Reshaping a nanobody against an anti-sigma factor antagonist

The surface this nanobody covers is a patch of strands and loops near the N-terminus of an anti-sigma factor antagonist from Campylobacterota. It mixes hydrophobic side chains with polar ones and exposed backbone. All structures and binding outcomes here are computational estimates, and none has been measured.

Target sequence: MSISTTDLKKSKKITLLVQKFDVSNMQEIKQKINKEIKSKNSDIVIDLSFVSFLDSSGLSVLIATFKQLNAKKKKLQLCGLQEQPLELLKITQLHKIFTVINDCNSVQ

Starting nanobody: QVQLVESGGGPVEAGGSLRLSCAASGRTSNINLAAWFRQAPGKEREFLSVLRWTNGVTSIADSVKGRFTMSRDPAKITVYLQMNGLKPEDTAVYYCAALDRRYSGSDLTGLDYQDWGQGTQVTVSS

Backbone model:
């Protein structure tokens, strides 16, 4: 199981249980995220606390998730970003698009 | 290389509680993740929980969510598994595992952890 889910008060938190989010697992994780989005009409928090490496493939899944939720007028938040994933967002300017939260425990 | 030693297992009645400990020694400064697994007789090793060492963030497997919690004591270089509401199906050997930040295992619920303890037996009687 590459993800774990937690129902929060206003949202659903999806925790990625991988150290790397990249081309090797992006399709599996994308499918599992899509299943969770279809099963509930809620805002989504993706918890990246265990992810130490993110590449363009993993990033494409986050972008697709953002667009899919936007079409349903739902929000995507990212939390728990480590150094390399946060730097990738800054270099690509996606930190301006994604709502990034430092503390995953502060999300409702 | 990190040495891991589990303790705190033993017999317990159904509904009871146990707290397992896993003490780490050796090259502990490189630990990134610690995890608990269990293996019941005739079954494959099952993921229970993972903890990120530097800040204590955890994730708990759905099968034991609400009953088991994982924590750490960085001063003792030890992780814990608190097990409540124990059931006969929780009978297993419980293993602690650790992963160095340099290792590339991609699925944290899998068995690609670098270092493993010897295991501690938990036996839950009905």

Numbering runs sequentially along each chain, without an antibody scheme. Each variant makes a few swaps in the parent sequence, meaning the best design so far, and is compared with it.

We begin with Asn30→Ser/Leu99→Arg. Asn30 in CDR1 has no lasting contact, and Leu99 in CDR3 grazes target Gln19. On this prediction, the pair would make binding stronger, so it enters the parent sequence. Ser30 stays clear, while Arg99 hydrogen-bonds to Gln19 as binder Asn32 and Tyr103 stop doing so. Framework Ile60 and Asp62 gain bonds to the target's Ser4–Thr5 strand. A long polar donor plausibly suits glutamine better than leucine does, though neither swap is tested alone.

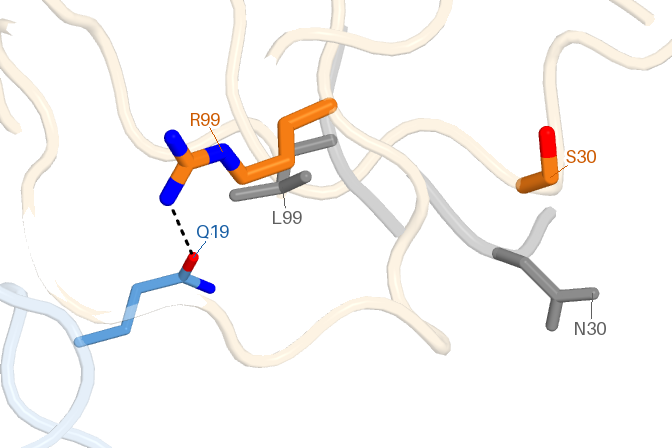
Leu99→Arg and Asn30→Ser are shown with target Gln19, old side chains in gray, new ones in orange and target residues in blue. Only one of the repeated predictions is pictured each time, with dashes for its possible hydrogen bonds; some don't hold up in repeat predictions, and the text doesn't count them.

Leu51→Asp/Thr58→Tyr changes two CDR2 residues that brush target Phe50. Once it is introduced, the nanobody is predicted to become a weaker binder. Both replacements remain peripheral, while binder Arg52 trades packing against target Gln82 for a bond to the target's Ser49 backbone. The swaps may disturb how CDR2 sits.

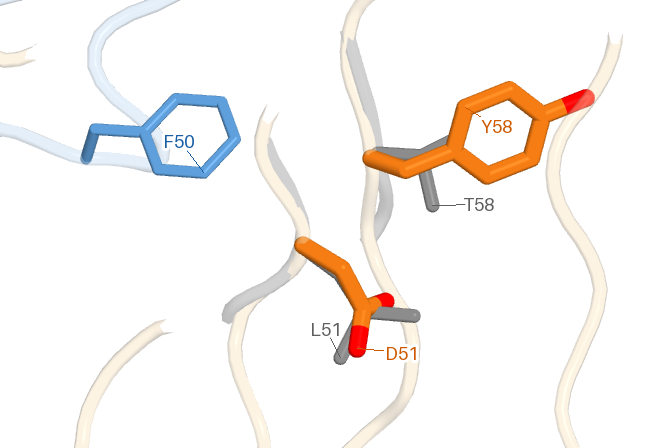
Leu51→Asp and Thr58→Tyr appear with target Phe50.

In Val50→Met/Leu108→Met, CDR2 loses a valine resting on target Phe50. CDR3 loses a leucine that lies against target Leu17, Val18, Gln19 and Phe50 and pairs its backbone with Leu17. It seems from the modelling that these swaps are very unfavorable to binding. No reliable bound arrangement emerges. Perhaps long, flexible methionines fit this patch less well than compact, branched residues.

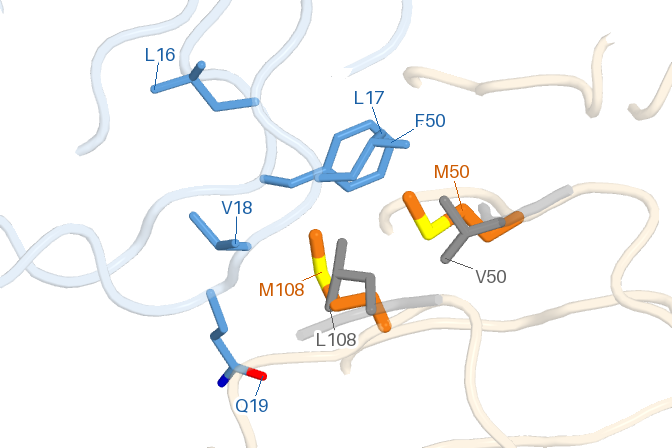
Leu108→Met and Val50→Met are drawn with target Leu16 through Gln19 and Phe50.

Next is Leu33→Ser/Thr58→Val/Asp107→Leu. Leu33 in CDR1 presses against target Gln19 and Phe50, Thr58 skims Phe50, and Asp107 in CDR3 skims target Met1, Leu17 and Val18. Carrying these swaps, the nanobody is expected to bind far more weakly than the parent sequence. Its placement becomes uncertain. Losing the hydrophobic bulk of Leu33 is one plausible cause.

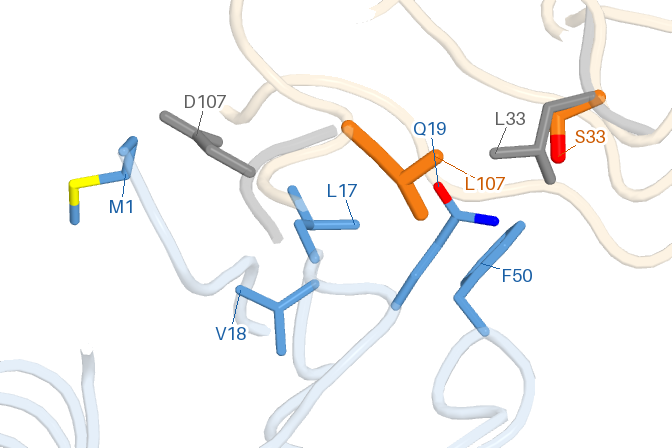
Asp107→Leu and Leu33→Ser are laid onto the earlier pose, with target Met1, Leu17 through Gln19 and Phe50.

Val50→Leu/Ser59→Arg/Gly105→Leu replaces two CDR2 residues seated on target Phe50 and a CDR3 glycine bordering target Gln19 and Lys20. In this variant, predicted recognition of the target is far poorer. There is no dependable complex to inspect, but every swap adds bulk, which suggests crowding.

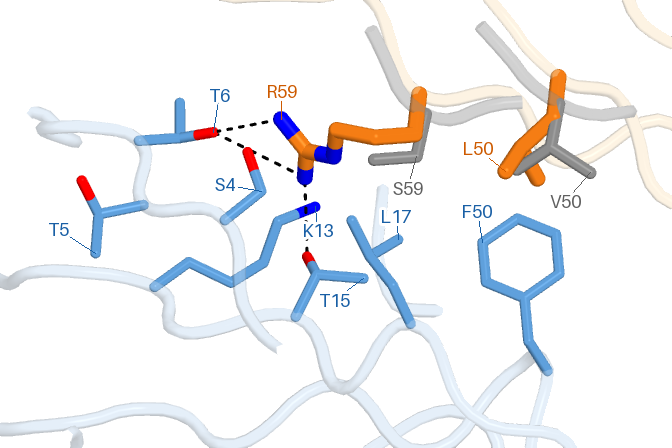
Ser59→Arg and Val50→Leu appear with target residues including Ser4, Thr15, Leu17 and Phe50.

Leu51→Asn/Arg52→Gly/Tyr103→Phe removes a CDR2 arginine that lies across target Phe50 and Gln82. Leu51 only grazes Phe50, as CDR3's Tyr103 does target Gln19. On this prediction, the swaps would make binding weaker. Gly52 hardly reaches Phe50, and the other two stay marginal. Binder Asn55 gains a bond to target Ser49, but Asp62 loses its bonds to the target strand. The missing arginine packing probably contributes.

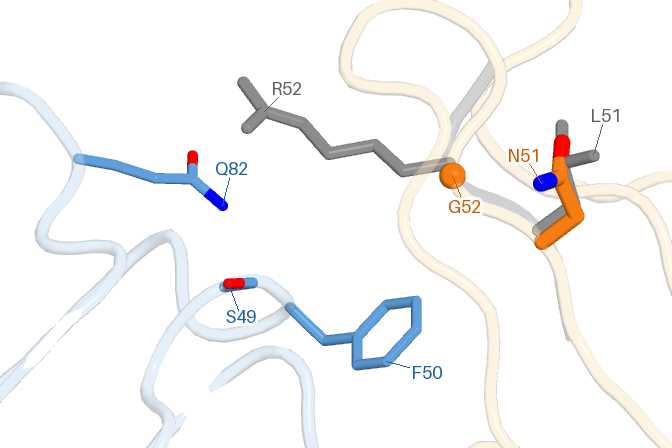
Arg52→Gly and Leu51→Asn are shown with target Ser49, Phe50 and Gln82.

Asn32→Val/Leu51→Arg/Arg99→Ile alters Arg99, which hydrogen-bonds to target Gln19, along with Asn32 and Leu51, which lightly touch target Gln19 and Phe50 respectively. Once these swaps are in, modelled binding becomes weaker. Ile99 cannot make that bond, and binder Ile60 and Asp62 lose theirs to the target strand. New bonds from binder Arg52 and Asp107 to the target backbone apparently do not compensate.

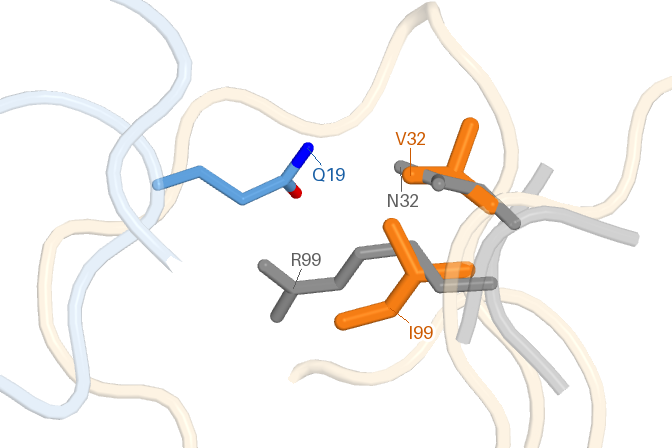
Arg99→Ile and Asn32→Val appear with target Gln19.

In Val57→Leu/Tyr103→Gln/Asp107→Trp, the old CDR2 valine rests on target Phe50, while the two CDR3 residues skirt the target's Leu17–Gln19 stretch. Placed in the parent sequence, the set seems highly unfavorable to predicted binding. The nanobody finds no convincing position. Tryptophan may be awkward to accommodate, but its effect cannot be separated from the others.

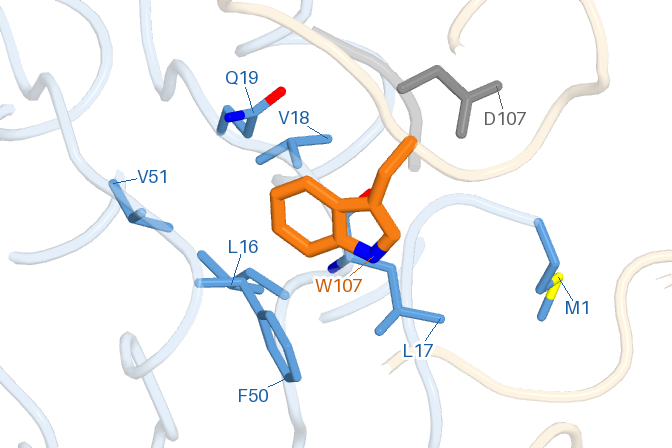
Asp107→Trp is laid onto the earlier pose, with target residues including Met1, Leu17, Val18 and Phe50.

Arg99→Leu/Tyr103→Arg exchanges two neighbors of target Gln19, the first bonded to it and the second just touching. Carrying this pair, the nanobody is predicted to be a weaker binder than the parent sequence. Neither new residue bonds to Gln19, although binder Arg52 gains a bond to target Gln82. The inference is that arginine helps at 99 through its placement more than its charge.

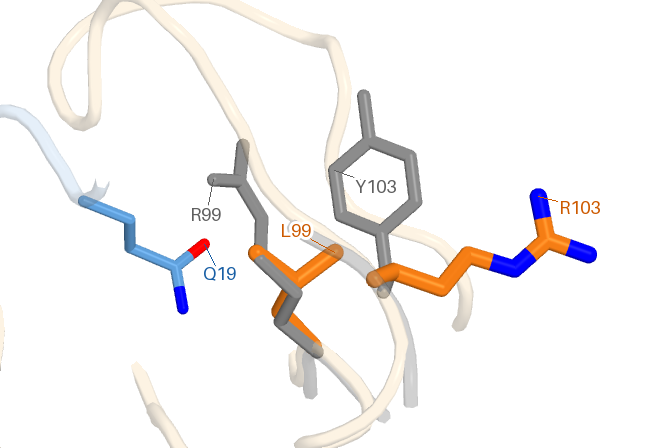
Arg99→Leu and Tyr103→Arg are drawn with target Gln19.

Val50→Met/Ser59→Ile/Gly105→Gln again changes two residues against target Phe50 and the glycine near target Gln19 and Lys20. In this variant, computed recognition is much poorer. No trustworthy pose results. Every variant enlarging Val50 shares this fate, hinting at limited room, though other swaps always accompany it.

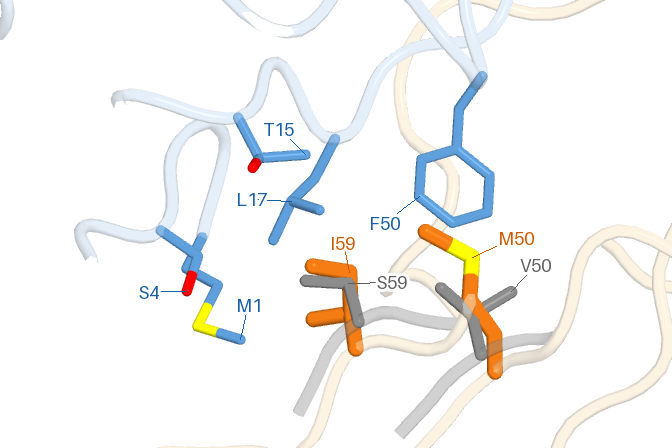
Ser59→Ile and Val50→Met appear with target Met1, Ser4, Thr15, Leu17 and Phe50.

Ser59→Asn/Ser106→Thr involves one serine on target Phe50 and another, in CDR3, whose backbone pairs with target Gln19. On this prediction, the swaps would leave binding about the same, and they are not kept. Asn59 bonds to target Ser4 and lies against Leu17 and Phe50. However, Thr106 loses steady contact, and binder Ile60 and Asp62 lose their strand bonds. Gains and losses seem to cancel.

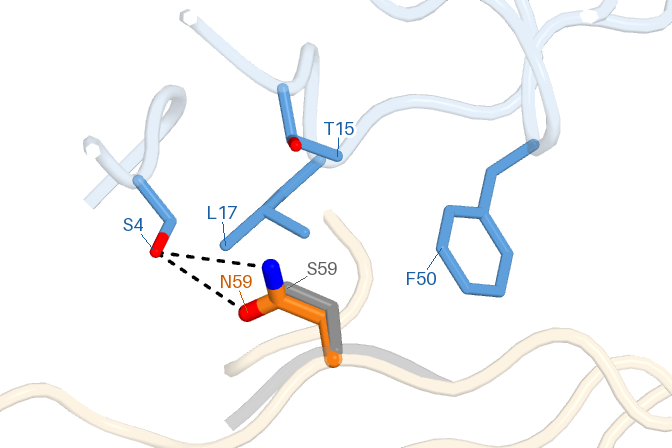
Ser59→Asn is shown with target Ser4, Thr15, Leu17 and Phe50.

Tyr103→Ile/Asp107→Phe replaces a tyrosine brushing target Gln19 and an aspartate brushing target Met1, Leu17 and Val18. Once it is introduced, the nanobody is expected to become a far weaker binder. It cannot be placed with confidence, and such faint original contacts do not explain so large a drop.

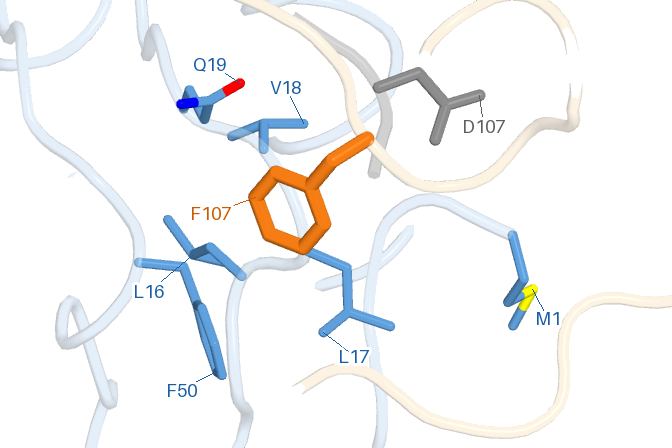
Asp107→Phe is laid onto the earlier pose, with target Met1, Leu16 through Gln19 and Phe50.

Arg52→Ser/Ser59→Asn/Asp107→Phe changes that same peripheral aspartate, the arginine spanning target Phe50 and Gln82, and the serine on Phe50. The combination seems unfavorable to modelled binding. Phe107 nestles against target Leu17 through Gln19 and Phe50, so a ring can fit here, and Asn59 again bonds to target Ser4. Yet Ser52 no longer reaches Gln82, and the strand bonds of binder Ile60 and Asp62 vanish. These losses may outweigh the several contacts gained.

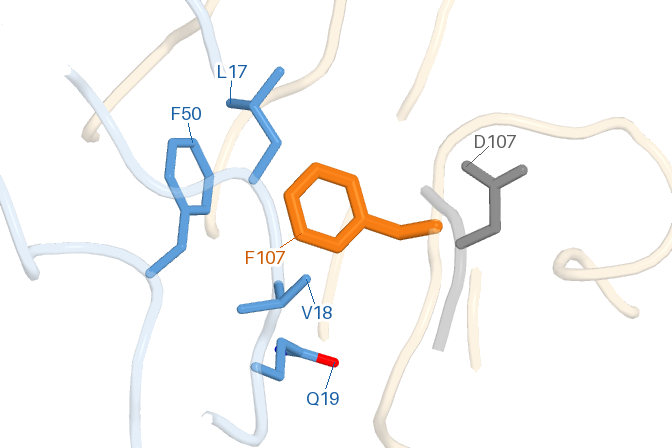
Asp107→Phe appears with target Leu17 through Gln19 and Phe50, the old binder laid onto the new pose.

Ser59→Thr/Arg99→Glu/Leu108→Thr alters the serine on target Phe50, the arginine bonded to target Gln19 and the leucine touching both. Carrying all three, the nanobody is predicted to bind far more weakly than the parent sequence. Even so, Thr59 bonds to target Ser4, Glu99 to Gln19, and Thr108 adds a bond to the target's Leu17 backbone while losing contact with Val18. Hydrogen bonds may be poor substitutes for leucine's hydrophobic cover, and the charge reversal at 99 could also matter.

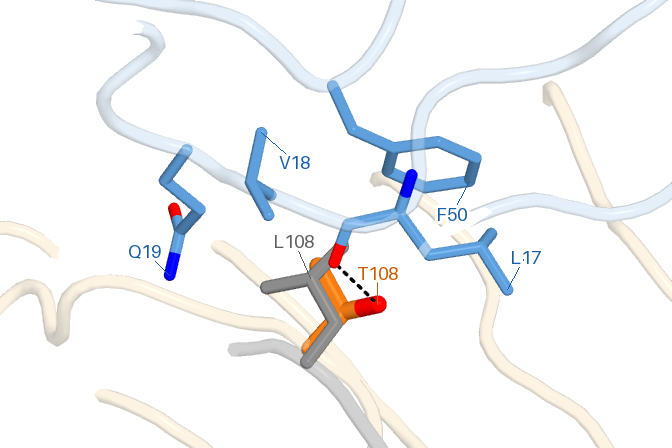
Leu108→Thr is drawn with target Leu17, Val18, Gln19 and Phe50.

Ser104→Asn/Leu108→Arg changes a CDR3 serine at the edge of target Gln19 and Lys20, plus the leucine covering target Leu17 and Phe50. In this variant, predicted recognition is far poorer. No credible complex is found, possibly because burying a charge on that hydrophobic patch is costly.

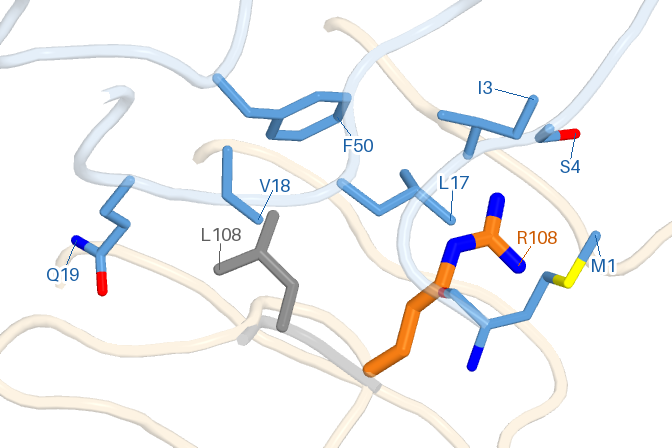
Leu108→Arg is laid onto the earlier pose, with target residues including Met1, Leu17, Val18 and Phe50.

In Thr58→Ser/Ser104→Thr/Gln114→Asp, the old threonine grazes target Phe50, the serine grazes target Gln19 and Lys20, and the CDR3 glutamine has no lasting contact. On this prediction, the swaps would make binding stronger, and all three join the parent sequence. The backbone of Thr104 now bonds to Lys20, while positions 58 and 114 gain no contacts. Binder Ser106 adds a bond to Gln19's backbone and leans on Lys20, and framework Lys65 settles against target Thr5. Branched threonine may steady CDR3, though the credit belongs to the set.

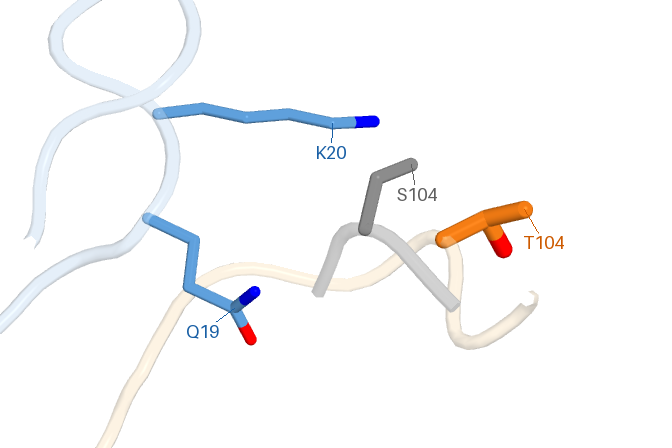
Ser104→Thr is shown with target Gln19 and Lys20.

Ala34→Met/Leu111→Gly changes residues in CDR1 and CDR3 that make no steady contact with the target. Once it is introduced, the nanobody is predicted to become a tighter binder, and the pair is kept. Neither replacement engages the target, so contacts do not explain the gain. An effect on loop shape is possible.

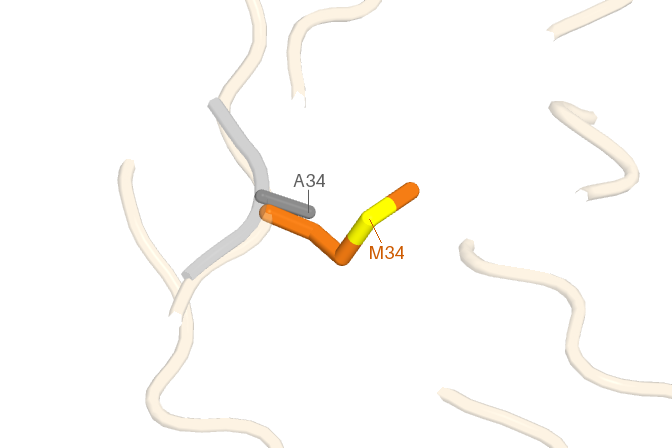
Ala34→Met is shown, with no target residue close enough to be drawn.

The best design overall carries Asn30→Ser/Ala34→Met/Thr58→Ser/Leu99→Arg/Ser104→Thr/Leu111→Gly/Gln114→Asp. Its interface is confidently modelled, and its predicted binding is far better than that of the starting nanobody.

Final sequence: QVQLVESGGGPVEAGGSLRLSCAASGRTSSINLMAWFRQAPGKEREFLSVLRWTNGVSSIADSVKGRFTMSRDPAKITVYLQMNGLKPEDTAVYYCAARDRRYTGSDLTGGDYDDWGQGTQVTVSS

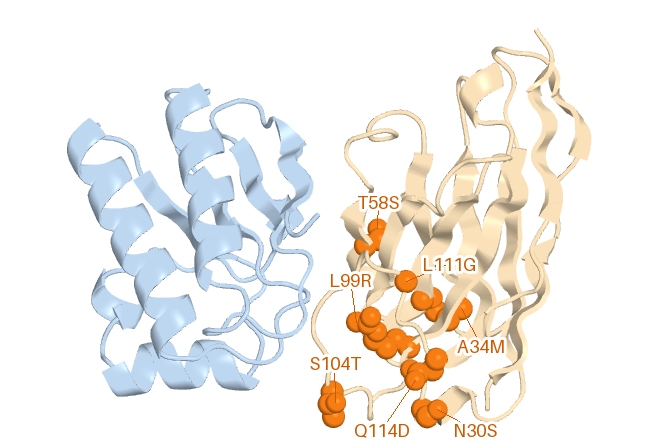
The whole final complex shows the target in pale blue, the binder in pale orange and side chains that differ from the start as orange spheres.

Against this target, the predictions favor a compact hydrophobic center. Binder Leu33, Val50 and Leu108 gather around target Phe50, with Leu108 also covering the target's Leu17–Gln19 stretch and Arg52 reaching across to target Gln82. Around that center they favor polar partners: arginine at 99 for target Gln19, Thr104 and Ser106 along target Gln19 and Lys20, and framework hydrogen bonds from Asp62, Lys65 and the Ile60 backbone to the target's Ser4–Thr6 strand. Binder position 59 seems best kept small and polar.

Because the swaps come in groups, the cautions are inferences. The predictions argue against enlarging binder Val50, shortening Leu33 or Arg52, making Leu51 polar, or replacing Arg99 or Leu108. Variants that replace Tyr103 or put a large hydrophobic residue at 107 also fare worse, even though both positions lie at the fringe of the interface.